The target is a DUF2524 family protein from Aquibacillus, and the sequence shown may be one domain of it. The binding site is almost entirely helical, combining a glutamine-rich stretch with a later stretch of aromatic, aliphatic and charged side chains.

Target sequence: MKGNNISSSHDQTQLTQAQQSILHLQHAITQAQSNPNAEANLDAQINQALERAERSLTQSEQTTENQQALDFHRRELEQLKSSYQELKGNL

The binder is a nanobody (VHH) with this starting sequence: EVQLVESGGGLVQPGGSLTLSCAASGFTVSSNDMAWYRQAPGKKRELVAGIFSDGSTAYMDSVKGRFTISRDNAKNSVYLQMNSLRAEDTAVYYCATLAPLRGLAQMVWGQGTLVTVSS

In silico complex, binder last:
């Protein structure tokens, strides 16, 4: 159900979508770490979650007035990306 | 072991105040971005406030001016001062950070502390 928008309510919905995509990415990475014999489709799931999180942040950049919250989520994403790249490099 | 332990939740009337505390162990809060998230029944977990390692802060718009995140580096703790509480602030509040587990950054959560705002 679409809520009526005071500008900050719409921006918070976009930020919440970005945050949820980042949490989904973190969950996928944790699953891969917990089961190192996991199927190759976990790598595909992580890459899809990464792409979704990047798109959600890009959309939030276009719509949000709350740059500090956006910057916090961007930092979270960059730390998760760096961790995933290290995991792949340690194979 | 990285741990976060929240405390300070409770039942409060609208307009009231609470201070949440988050005691951290296994890492240094001043070297990490720290955050409070909340999850209301039937809702997705959402960021409430964050404090970057450099001390700068971020707030969701619905809590700006009412909530203040802070930290005490000597006590390795993070706080959320909540003023002018409203019914919509009712949620389980979680302290969180990204911390390395087995070489991977993971979101580490506390167990949560319940805040109920009810007339």

All structures and outcomes here are computed predictions, and none comes from an experiment. Each candidate makes one substitution in the working design, the best binder so far. Numbering is sequential along each chain and follows no antibody scheme.

## Candidate 1: Leu104 to Thr

Problem: Leu104, in the binder's CDR3 loop, rests against target Ser83 and Leu87. What happens with the smaller, more polar Thr?

Solution: The substitution is predicted to be damaging. Thr104 makes no lasting contact, and binder Gln106 loses its hydrogen bond to target Gln33. Thr probably lacks the nonpolar reach this patch needs, so Leu104 stays.

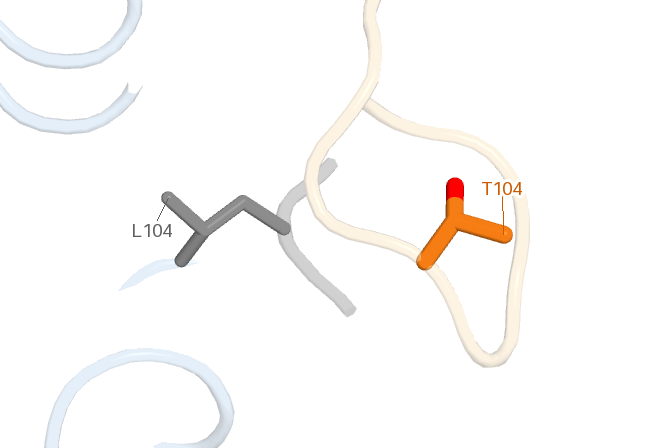
Leu104 to Thr, with the old binder overlaid on the new pose, the old side chain gray and the new one orange; target residues, otherwise blue, are too distant to draw. Throughout, dashed lines are the polar contacts of just the one model drawn; the text goes by what most predictions agree on, which may be fewer bonds.

## Candidate 2: Leu98 to Trp

Problem: Leu98 in CDR3 lies against target Glu76, Gln79 and Leu80. How does a large aromatic ring fare here?

Solution: Trp is predicted to be damaging, and Leu98 remains. The ring keeps those neighbors, reaches target Gln26 and hydrogen-bonds to Gln79, while the backbone of binder Thr57 bonds to target Gln68. These added contacts do not explain the setback, though accommodating the bulk may carry a cost.

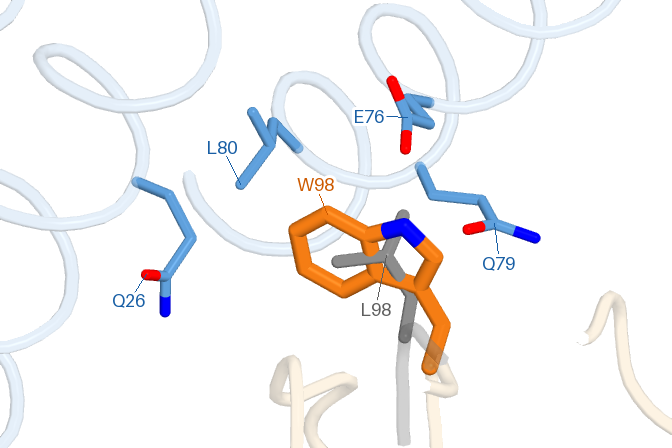
Leu98 to Trp, with target Gln26, Glu76, Gln79 and Leu80.

## Candidate 3: Ala58 to Gly

Problem: Ala58 in CDR2 touches target Gln68. What follows from removing its methyl group?

Solution: The change is predicted to be severely damaging, and the binder can no longer be placed reliably on the target. Gly may both remove a close contact and loosen the backbone. Ala58 is retained.

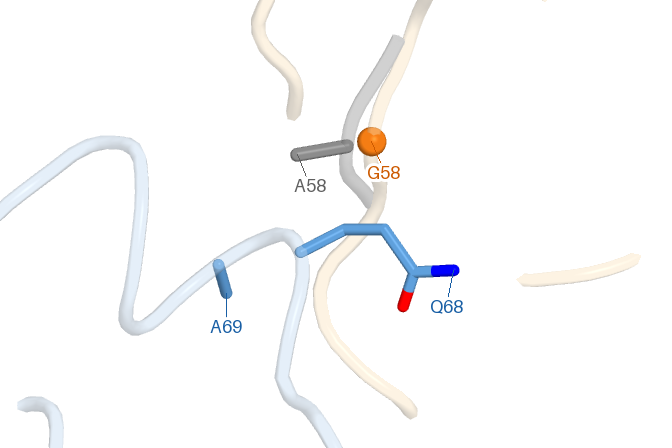
Ala58 to Gly, overlaid on the earlier design's pose, with target Gln68 and Ala69.

## Candidate 4: Ser56 to Arg

Problem: Ser56 in CDR2 has no consistent contact with the target. What does a long, positive side chain do here?

Solution: Arg56 is predicted to be advantageous and enters the working design. It sits near target Arg75, a like charge that would ordinarily repel it, so the contacts leave the gain unexplained.

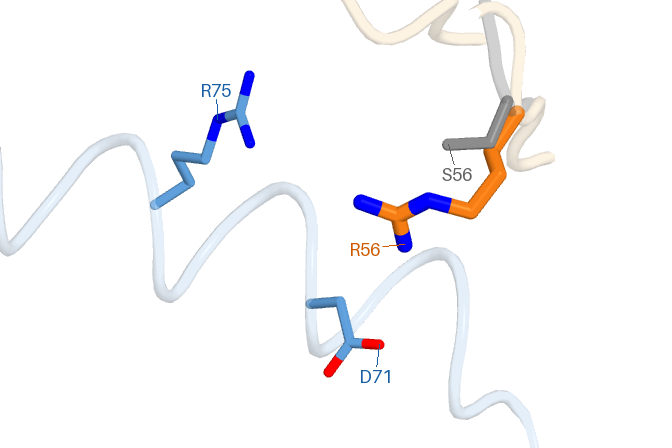
Ser56 to Arg, with target Asp71 and Arg75.

## Candidate 5: Ala105 to Leu

Problem: Ala105 in CDR3 makes a backbone hydrogen bond to target Ser83. How does a larger nonpolar side chain compare?

Solution: This substitution is predicted to be advantageous and is carried forward. Leu105 keeps the bond and packs against target Gln79 and Ser83, while binder Leu101 gains a backbone hydrogen bond to target Gln33. The extra packing plausibly steadies the loop.

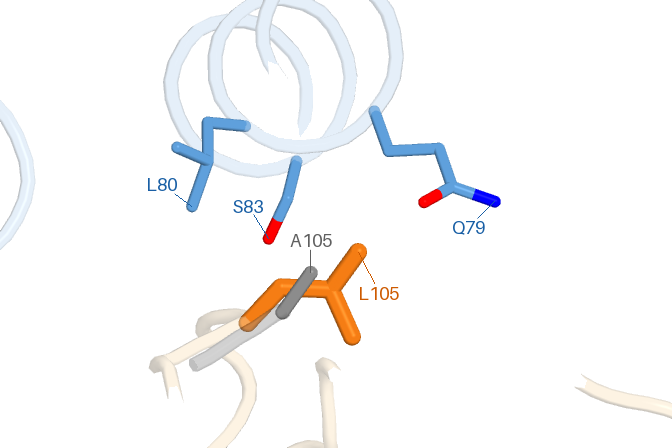
Ala105 to Leu, with target Gln79, Leu80 and Ser83.

## Candidate 6: Leu101 to Ile

Problem: Leu101 in CDR3 now has a backbone hydrogen bond to target Gln33. Does the branching of its side chain matter?

Solution: Ile is predicted to be tolerated, with no clear change. The bond persists, probably because either residue offers the same backbone. The working design keeps Leu101.

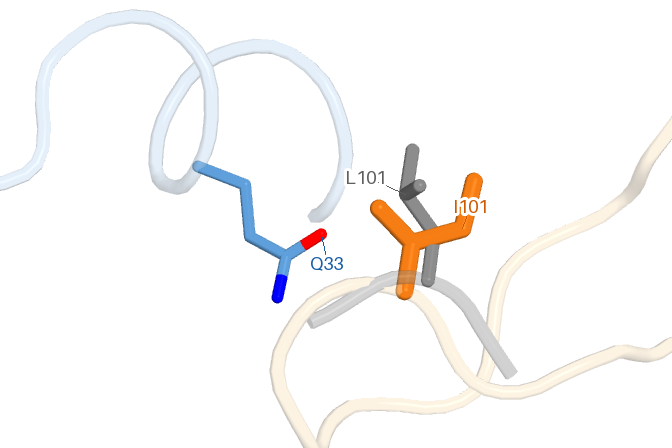
Leu101 to Ile, with target Gln33.

## Candidate 7: Leu105 to His

Problem: Binder Leu105 packs against target Gln79 and Ser83 and has a backbone bond to the latter. What is the effect of a polar ring?

Solution: His is predicted to be damaging. It only grazes target Gln26. Binder Leu101 loses its bond to target Gln33, and binder Leu104 leaves target Tyr84 and Leu87. The ring seems to fit poorly enough to displace its neighbors, and Leu105 stays.

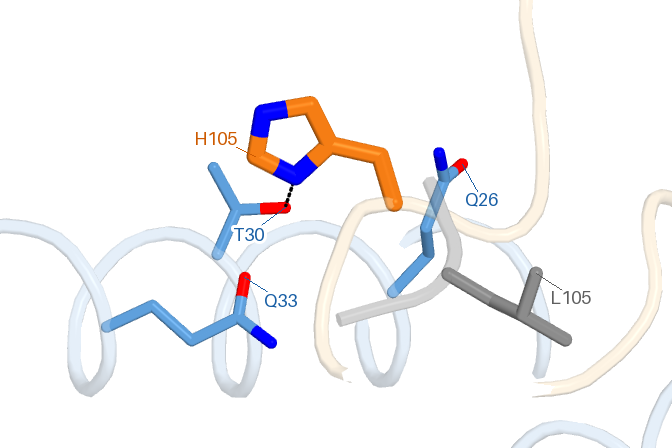
Leu105 to His, with the old binder overlaid on the new pose, beside target Gln26, Thr30 and Gln33.

## Candidate 8: Met107 to Tyr

Problem: Met107 in CDR3 meets target Gln26 through packing and a backbone hydrogen bond. How does Tyr perform in its place?

Solution: The exchange is predicted to be tolerated, leaving the design about level. Tyr107 contacts target Leu23, Gln26 and Glu76 and hydrogen-bonds to Glu76, while binder Gly103 gains a backbone bond to target Ser83. These gains may merely offset the lost bond to target Gln26. Met107 is kept.

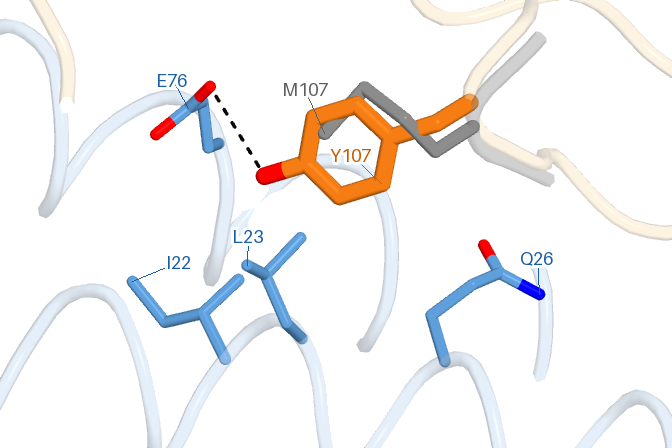
Met107 to Tyr, with target Ile22, Leu23, Gln26 and Glu76.

## Candidate 9: Leu98 to Thr

Problem: Binder Leu98 spans target Glu76, Gln79 and Leu80. What happens with a short, polar residue?

Solution: Shortening this side chain is predicted to be damaging. Thr98 touches target Phe72 and Glu76 but appears too short to reach Gln79 and Leu80. Binder Leu101 loses its bond to target Gln33, and binder Leu104 parts from target Ile29 and Gln33. Leu98 remains.

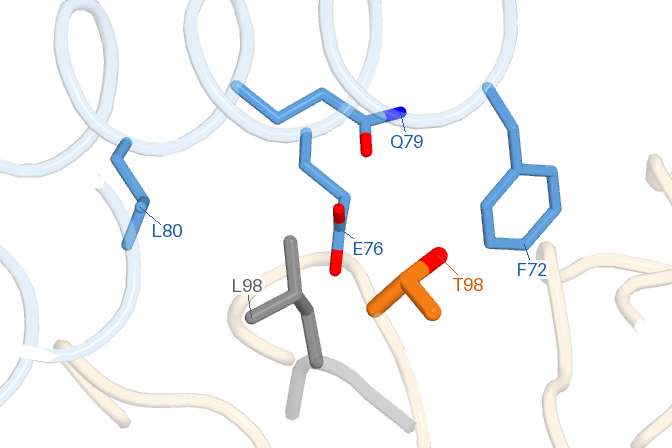
Leu98 to Thr, with target Phe72, Glu76, Gln79 and Leu80.

## Candidate 10: Gln106 to Thr

Problem: Gln106 in CDR3 hydrogen-bonds to target Gln33. How does a shorter polar side chain compare?

Solution: Thr is predicted to be tolerated, with little difference either way. It bonds to target Gln26 instead, apparently an even trade, and Gln106 stays.

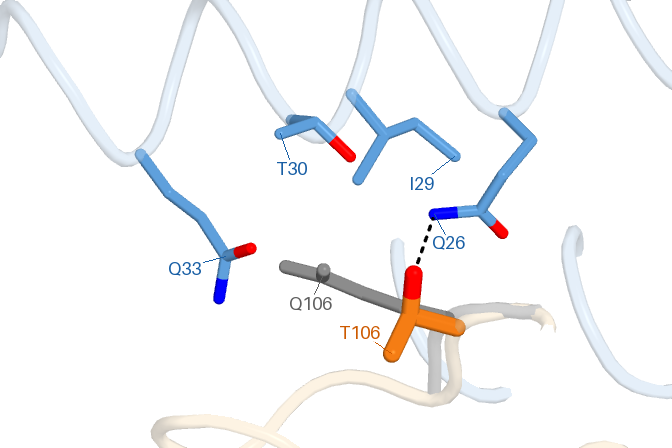
Gln106 to Thr, with target Gln26, Ile29, Thr30 and Gln33.

## Candidate 11: Leu98 to Arg

Problem: Binder Leu98 still sits against target Glu76, Gln79 and Leu80. What does a flexible, charged side chain do there?

Solution: Arg98 is predicted to be advantageous and joins the working design. It forms a salt bridge with target Glu76, hydrogen-bonds to Gln26 and packs against Glu76 and Leu80. Its slender stem probably supplies packing while its tip complements the acid.

Elsewhere, binder Ala58 reaches target Phe72, binder Gln106 packs against target Thr30, and binder Leu105 adds a backbone bond to target Gln26. Some framework contacts with target Gln19 are lost.

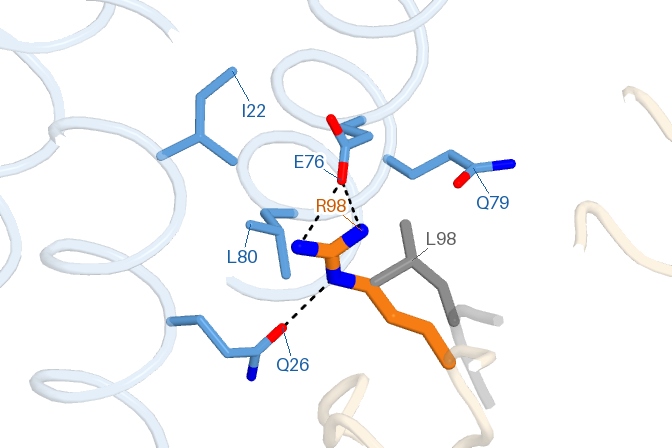
Leu98 to Arg, with target Ile22, Gln26, Glu76, Gln79 and Leu80.

## Candidate 12: Gln106 to Thr

Problem: With Arg98 in the binder, Gln106 packs against and hydrogen-bonds to target Thr30 and Gln33. How does Thr fare in this setting?

Solution: It is again predicted to be tolerated, with essentially no change. Thr106 keeps only a hydrogen bond to target Gln33, suggesting that the other contacts add little. Gln106 is retained.

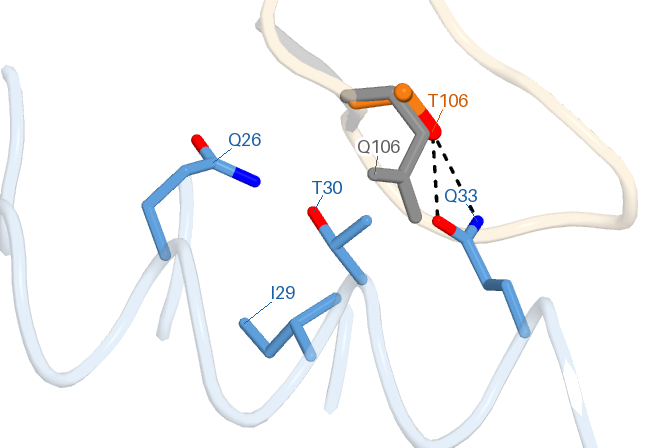
Gln106 to Thr, beside target Gln26, Ile29, Thr30 and Gln33.

## Candidate 13: Met107 to Tyr

Problem: Binder Met107 rests on target Gln26. What does Tyr do now that the binder carries Arg98?

Solution: Here the substitution is predicted to be damaging. Tyr107 packs against target Leu23 and Glu76, hydrogen-bonds to Glu76 and makes a backbone bond to Gln26. However, binder Arg98 loses target Gln26 and Leu80, and binder Met60 loses target Leu15. Tyr and Arg may compete for space around target Glu76, which would explain why Tyr is neutral alongside binder Leu98. Met107 stays.

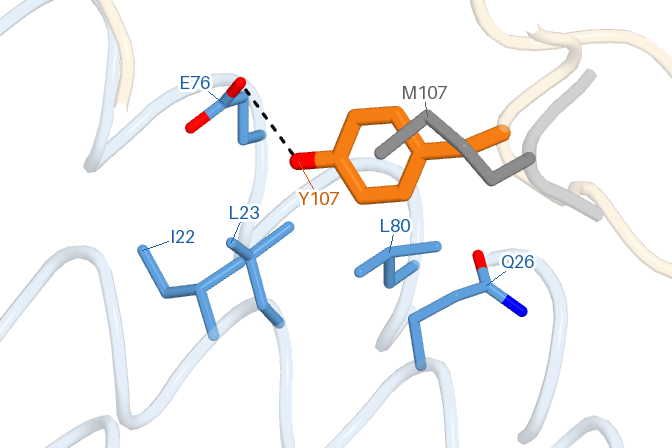
Met107 to Tyr, with target Ile22, Leu23, Gln26, Glu76 and Leu80.

## Candidate 14: Leu101 to Ile

Problem: Binder Leu101 retains its backbone bond to target Gln33. How does Ile compare in the Arg98 design?

Solution: The swap is predicted to be tolerated and makes no appreciable difference. The same bond forms, again suggesting a mainly backbone role. Leu101 remains.

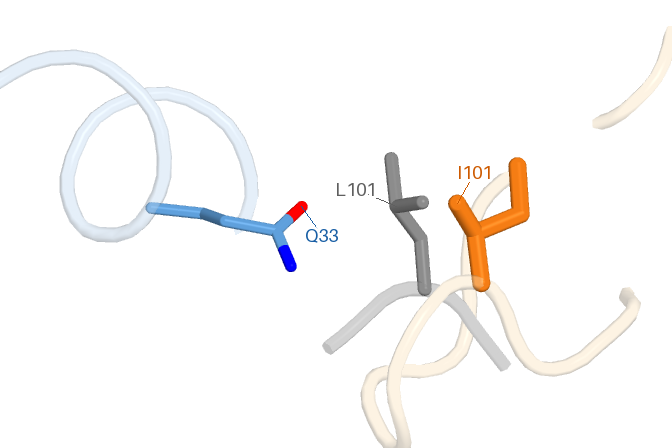
Leu101 to Ile, beside target Gln33.

## Candidate 15: Leu105 to Ala

Problem: Binder Leu105 packs against target Gln79 and Ser83, with backbone bonds to Gln26 and Ser83. What follows from returning to Ala?

Solution: The return is predicted to be strongly damaging. Ala105 keeps only the bond to target Ser83. Binder Arg98 loses its packing and salt bridge with target Glu76, and binder Leu101 loses its bond to target Gln33. Leu105 probably holds the loop in position for those interactions, and it is kept.

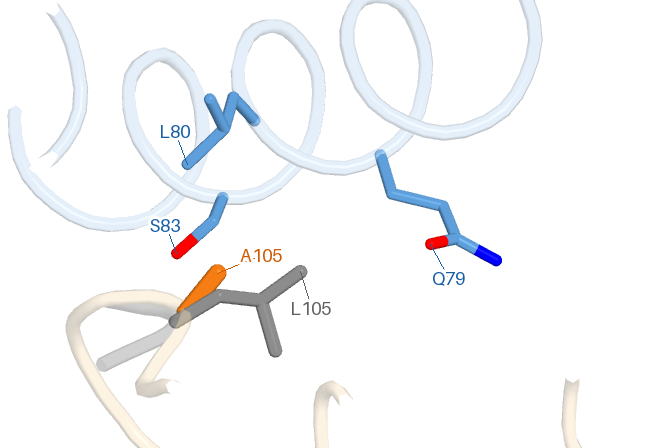
Leu105 to Ala, with target Gln79, Leu80 and Ser83.

## Candidate 16: Arg98 to Met

Problem: Binder Arg98 pairs with target Glu76, bonds to Gln26 and touches Leu80. How does a long but uncharged side chain perform?

Solution: Met is predicted to be damaging. It packs against target Gln79 and Leu80 without the salt bridge or hydrogen bond. Among other shifts, binder Ser53 loses its bond to target Arg75, binder Arg56 forms a salt bridge with target Asp71, and binder Met107 reaches target Glu76. The gains apparently cannot replace the polar contacts of Arg98, which stays.

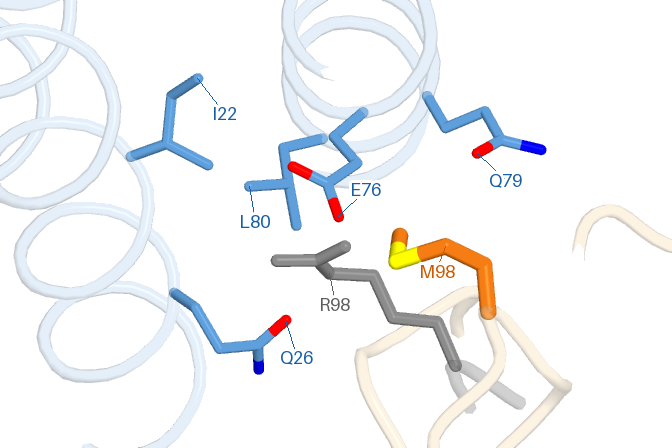
Arg98 to Met, with target Ile22, Gln26, Glu76, Gln79 and Leu80.

## The design and the target's preferences

Candidate 11 is the best overall, combining Ser56 to Arg, Leu98 to Arg and Ala105 to Leu. It is predicted to be far better than the starting design, and its interface is modelled with confidence.

Final sequence: EVQLVESGGGLVQPGGSLTLSCAASGFTVSSNDMAWYRQAPGKKRELVAGIFSDGRTAYMDSVKGRFTISRDNAKNSVYLQMNSLRAEDTAVYYCATRAPLRGLLQMVWGQGTLVTVSS

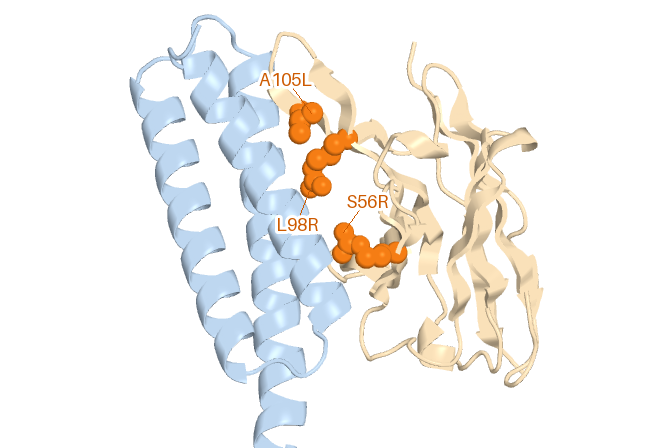
The whole final complex, with the target pale blue, the binder pale orange and side chains that differ from the start as orange spheres.

The predictions favor a CDR3 that combines nonpolar packing with a well-placed charge. At binder position 98 they prefer Arg, which pairs with target Glu76 and still reaches Leu80. They favor Leu at 105, against target Gln79 and Ser83, and Leu at 104, against target Ile29, Gln33, Tyr84 and Leu87. Binder position 101 accepts Leu or Ile, and 106 accepts Gln or Thr.

In CDR2 they favor Ala58, beside target Gln68 and Phe72, and Arg56 for unclear reasons. Binder Asp33, Ala35, Leu47 and Phe52 surround target Phe72, with Asp33 also pairing with target Arg75, though no candidate tests these positions.

The predictions argue against Gly at binder position 58, Thr at 104, Ala or His at 105, Trp, Thr or Met at 98, and Tyr at 107 alongside Arg98. They favor side chains that leave their neighbors' interactions intact, since added contacts alone do not ensure a better design.